# Interface substitutions in a minibinder against a Hypocreomycetidae methyltransferase

The binder covers a largely hydrophobic surface of a Hypocreomycetidae methyltransferase, formed by helices, strands and loops and interspersed with polar and charged side chains. The starting design has 63 residues and meets this surface with two helices.

Target sequence: MIDIIYPLLSDDDTLTKDSALSKWSELLHDIFTKNGRPMDSALKYKDQLEEAGFVDVNIVKRKWPLNRWPKDPKHKQIGTWAQQNTLDALAALSLAVFTRPDGQGGLGWSKEEVEVFLTDVRKDIKNVNIHSYWPIWSVYATKPQ

Starting binder: SMENLEEALRILRRSYRRVKRMIKFHEENVSMDSEEGREIYIMLIQAKIQTEQYIDFVESLMN

Predicted starting complex, target first:
């Protein structure tokens, strides 16, 4: 099972907590969680599988960069795809969920507030000095006996 | 609004169909013996999974 884990991370603090990109991924994670769809469920899969009697539970952790910041050609190409995939969905997804009323699982933002915010988010996505990635966990186990 | 959710779904579903076509093409035409072939496939699977998560979420808001 392969899952993408929210929010975005960086290993070298280049994705600062006050950046627009960090705020965007944290807001999405909070909204997903409030609506009963937590995007960090893979963090619990090992314990859940062990409780169900599975053995040899293995976790393969990958980092999927959000832009071309890695020097390694393999991860640089991953970053190209991740950047475009995120940019393609960014406005539609953010507009749809951030403008929902605060009491209805959204943030109560106006369309204009979302658009201003996304201008900064796009800059951060494209900024190769921000070494952001999606954590990807692949969890495998063996059924007992 | 419902209109924003519907627009988001249209865009997300279009992206999802595109990624699925690319995965099918890759499965039928590209060797998995090379590292490059496997890397492209993994990228496509990641894009599919992320788009599925977004679609599922937007759909859940349309109750």

All structures and binding effects described here are computed, and none has been measured. Each candidate modifies the current lead, initially the starting design, and a substitution is carried forward only where stated.

## Along helix 2

The first candidate carries Y54→R. Binder Y54 hydrogen-bonds to target Y6 and rests against target F32 and L93. Computed binding is essentially unchanged. Arginine keeps only the L93 contact, and binder Q50 loses its hydrogen bond to target Y6. The contacts do not explain why these losses are tolerated.

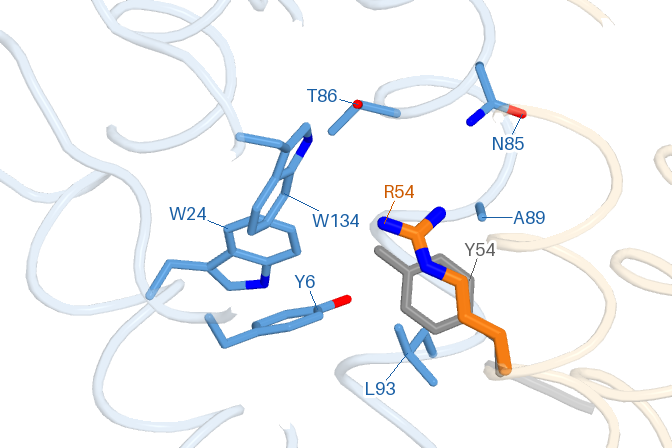
Y54→R, with the old side chain in gray, the new one in orange and target residues, including Y6 and L93, in blue. The close-ups each come from a single predicted structure, whose polar contacts are dashed; the text goes by what most predictions agree on, which may be fewer bonds.

I42→W replaces a residue with no stable target contact. The modelled interaction gets stronger, and this candidate becomes the current lead. Tryptophan reaches R62 and I136 on the target's strands, suggesting that its broad ring covers surface beyond the reach of isoleucine.

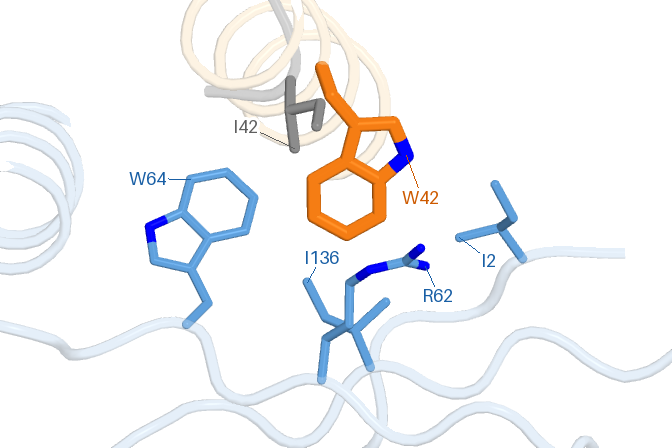
I42→W near target I2, R62, W64 and I136.

In I40→M, the original isoleucine lies against target W81. Computed binding stays about level. Methionine finds no consistent partner, and binder W42 loses contact with target R62, so neither lost contact appears decisive.

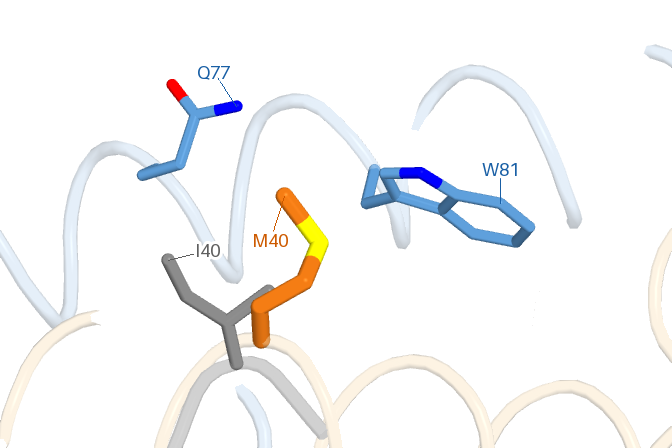
I40→M beside target Q77 and W81.

## Contacts with target W81 through A96

A8→F enlarges a helix 1 alanine that sits against target A92. The substitution is computed to be unfavorable. Phenylalanine adds target L93 and A96, but binder I11 separates from target A92, and the salt bridge from binder R18 to target D88 disappears. The ring probably displaces a closely seated helix.

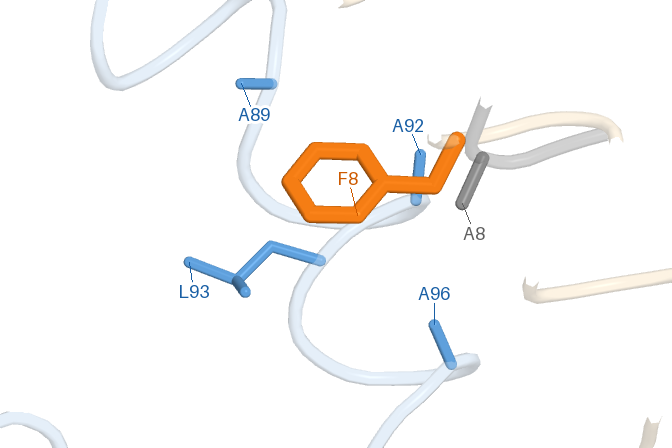
A8→F among target A89, A92, L93 and A96.

A8→V puts a branched side chain at the same contact with target A92. Computed binding goes down. Valine touches target A92 and A96, while binder S60 loses its hydrogen bond to target R37. Branching near the backbone may fit poorly here, and valine favors helices less than alanine does.

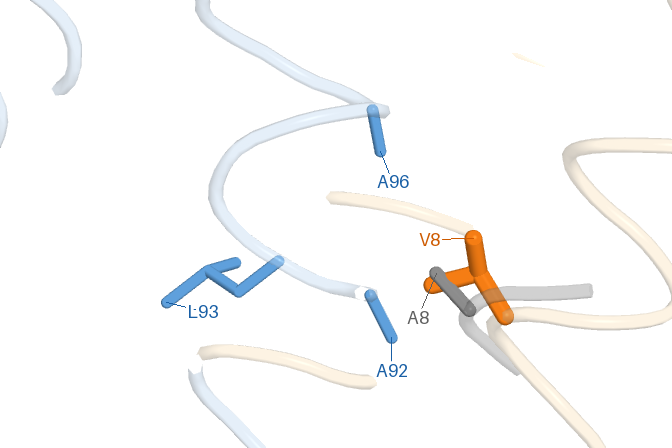
A8→V facing target A92, L93 and A96.

On helix 2, L44→F changes a leucine that contacts target W81. The modelled interaction holds steady. Phenylalanine meets the same tryptophan and nothing new, so either hydrophobic side chain seems adequate.

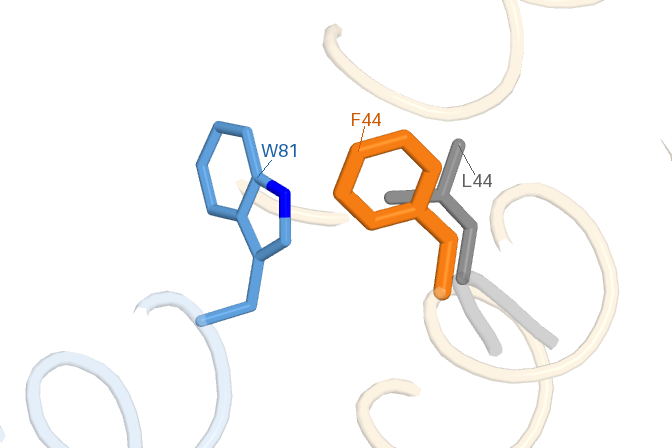
L44→F next to target W81.

A8→P exchanges the alanine facing target A92 for proline. The effect is computed to be roughly neutral. Proline touches target A92 and A96, and binder L12 and V58 gain contacts while binder M43 and Y54 lose some. Its compact ring may fit where valine and phenylalanine do not, with the added packing perhaps offsetting its usual cost to a helix.

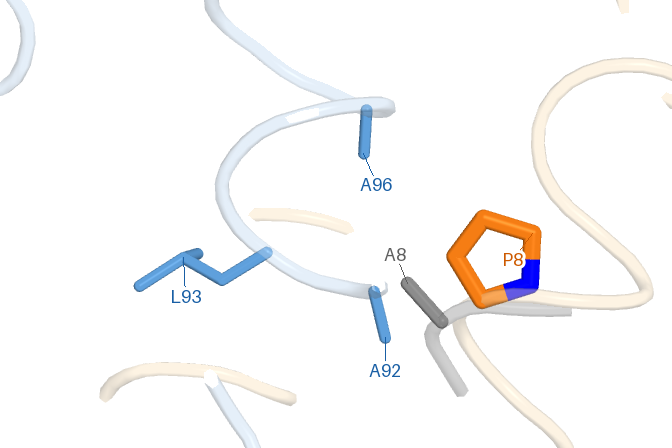
A8→P opposite target A92, L93 and A96.

## Helix 2 from the target's strands to its loops

I49→V shortens a residue that only grazes target I4 in the current lead. Computed binding hardly moves. Valine settles against I4, and binder Q53 hydrogen-bonds to that residue's backbone, adjustments that may be too peripheral to matter.

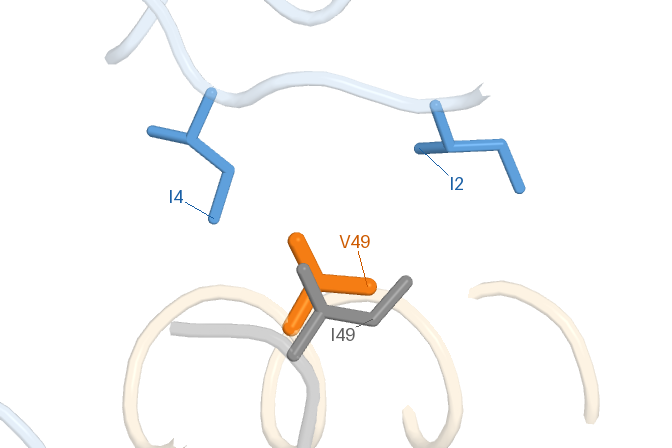
I49→V near target I2 and I4.

A47→I adds bulk where the binder's alanine meets target W64. The modelled interaction is about as strong as before. Isoleucine also reaches target W81 and N85, but binder M43 loses W64, so the gains and the loss may cancel.

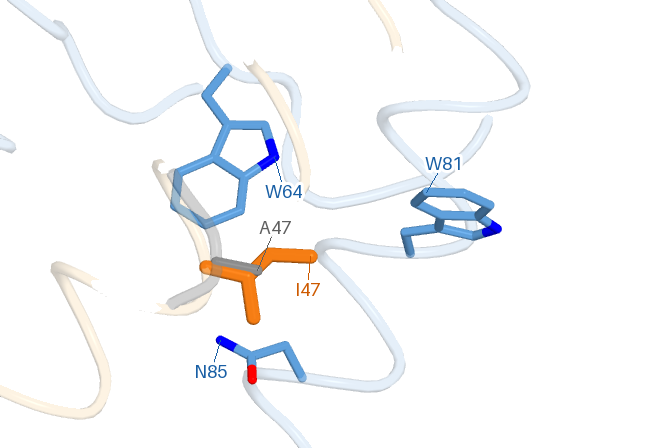
A47→I among target W64, W81 and N85.

F57→R replaces a ring nestled among target I31, F32, N35, R37 and V97. Computed binding shows no clear change. Arginine contacts target F32, R37 and M39 and hydrogen-bonds to the backbone of target R37 and P38. These bonds may compensate for lost hydrophobic packing and for the nearby positive charge of R37.

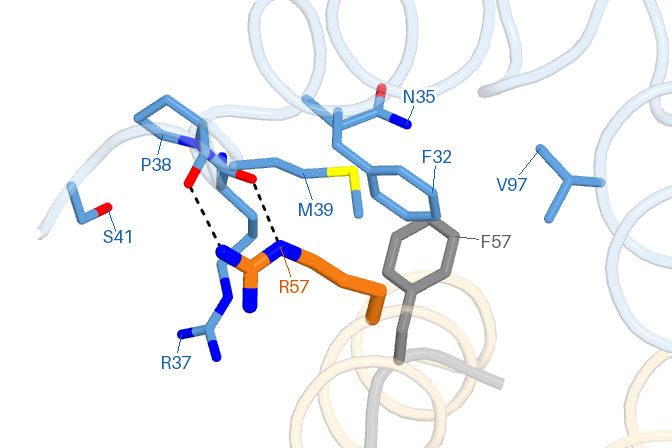
F57→R with target F32, R37, P38 and M39.

M43→R introduces a charge where methionine lies against target W64, I78 and W81. The modelled interaction gets weaker. Arginine retains only I78, and binder Q50 loses its hydrogen bond to target N85. This hydrophobic site probably offers little to repay removing water from a charged group.

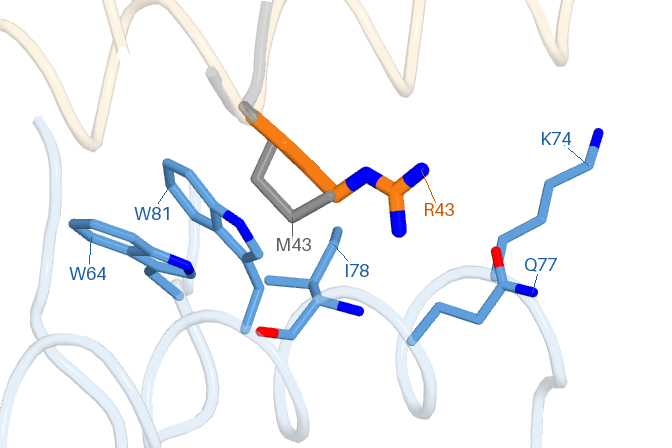
M43→R near target W64, K74, I78 and W81.

Y54→A removes the ring that contacts target Y6, F32 and L93, along with the hydroxyl bonded to Y6. Computed binding falls. Alanine only brushes L93 and likely leaves the tyrosine's space unfilled.

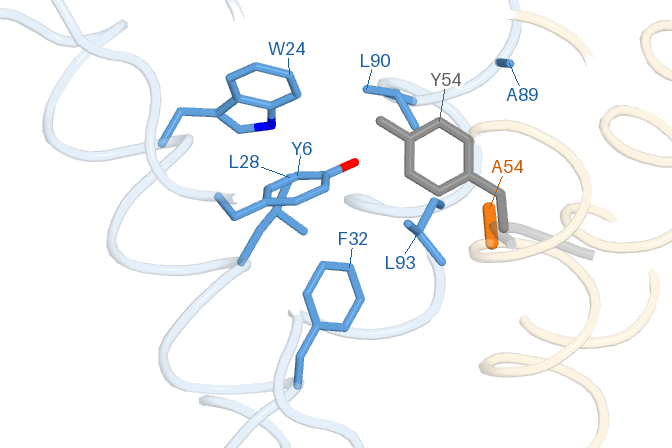
Y54→A amid target Y6, L28, F32 and L93.

Y54→E places an acid at the same contacts with target Y6, F32 and L93. This change is computed to be unfavorable. Glutamate keeps only L93, just as the tolerated arginine does, so those contacts cannot explain the difference. Arginine's longer chain may fill more space while carrying its charge toward solvent.

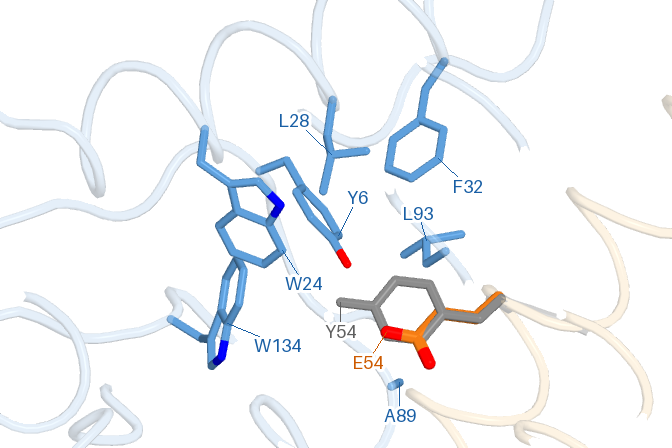
Y54→E surrounded by target Y6, W24, F32 and L93.

## Around target W64

M43→Y brings an aromatic ring to the methionine's site against target W64, I78 and W81. Computed binding goes up by a large margin, making this candidate the current lead. Tyrosine keeps W64 and I78, trades W81 for target I136 and hydrogen-bonds to the backbone of target K63. Binder T51 also gains a hydrogen bond to target N85. Unlike arginine, tyrosine appears to suit the hydrophobic site while adding a well-placed polar anchor.

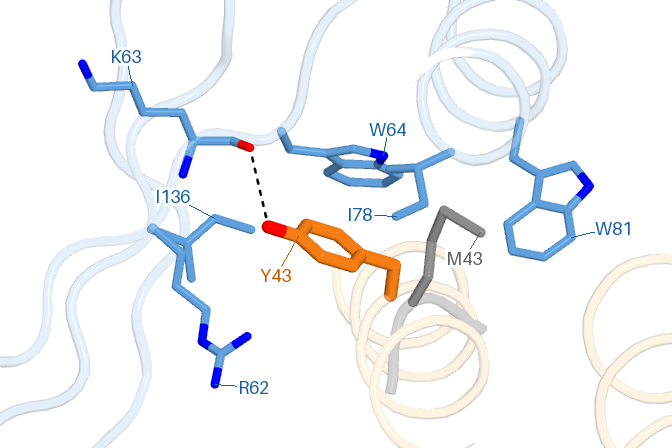
M43→Y beside target K63, W64, I78 and I136.

Q50→V replaces a glutamine that touches target I4 and W64 and hydrogen-bonds to target Y6 and N85. The modelled interaction weakens. Valine preserves the packing but cannot form the hydrogen bonds, which likely accounts for the decline.

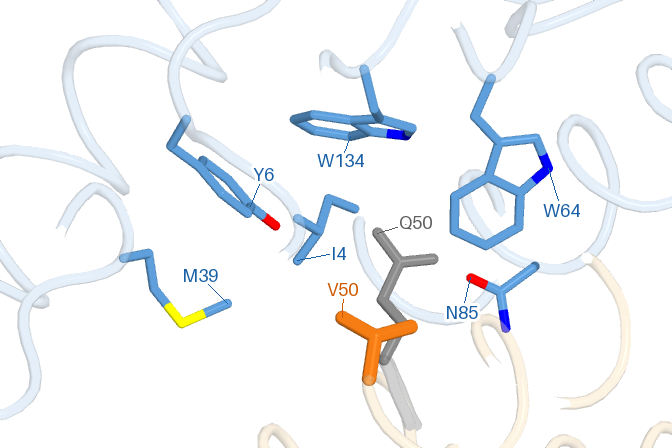
Q50→V with target I4, Y6, W64 and N85.

A47→L extends the alanine resting on target W64. The substitution is computed to be favorable and is carried forward. Leucine contacts target W64 and N85, and N85 gains a hydrogen bond from binder R18 while losing that from binder Q50. Leucine branches farther from the backbone than isoleucine and may fit more easily, although isoleucine was assessed without binder Y43, so the comparison is indirect.

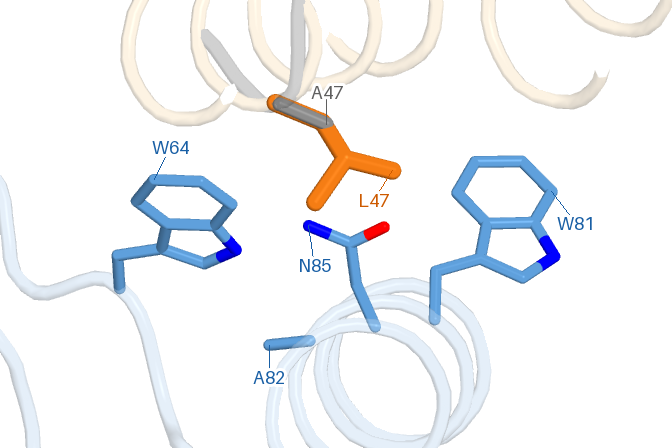
A47→L facing target W64, W81, A82 and N85.

## The interface as a whole

The best design combines I42→W + M43→Y + A47→L. Its computed binding is far stronger than that of the starting design, and its interface is predicted with confidence.

Final binder: SMENLEEALRILRRSYRRVKRMIKFHEENVSMDSEEGREIYWYLIQLKIQTEQYIDFVESLMN

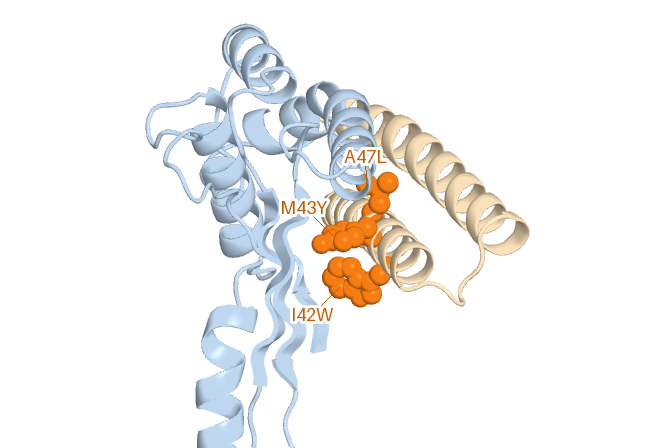
The final complex, with the target in pale blue, the binder in pale orange and the side chains from I42→W + M43→Y + A47→L as orange spheres.

The predictions favor large, uncharged side chains on binder helix 2 around target W64 and I136: tryptophan at 42, leucine at 47 and especially tyrosine at 43, which combines packing with a hydrogen bond to the target backbone. They also favor hydrogen-bonding glutamine at binder position 50, a large side chain such as tyrosine at 54 and a compact one such as alanine at 8. Binder positions 40, 44, 49 and 57 tolerate the alternatives examined, without computed gain. The changes to avoid are bulk or branching at 8, arginine at 43, loss of the polar group at 50, and a very small or acidic residue at 54.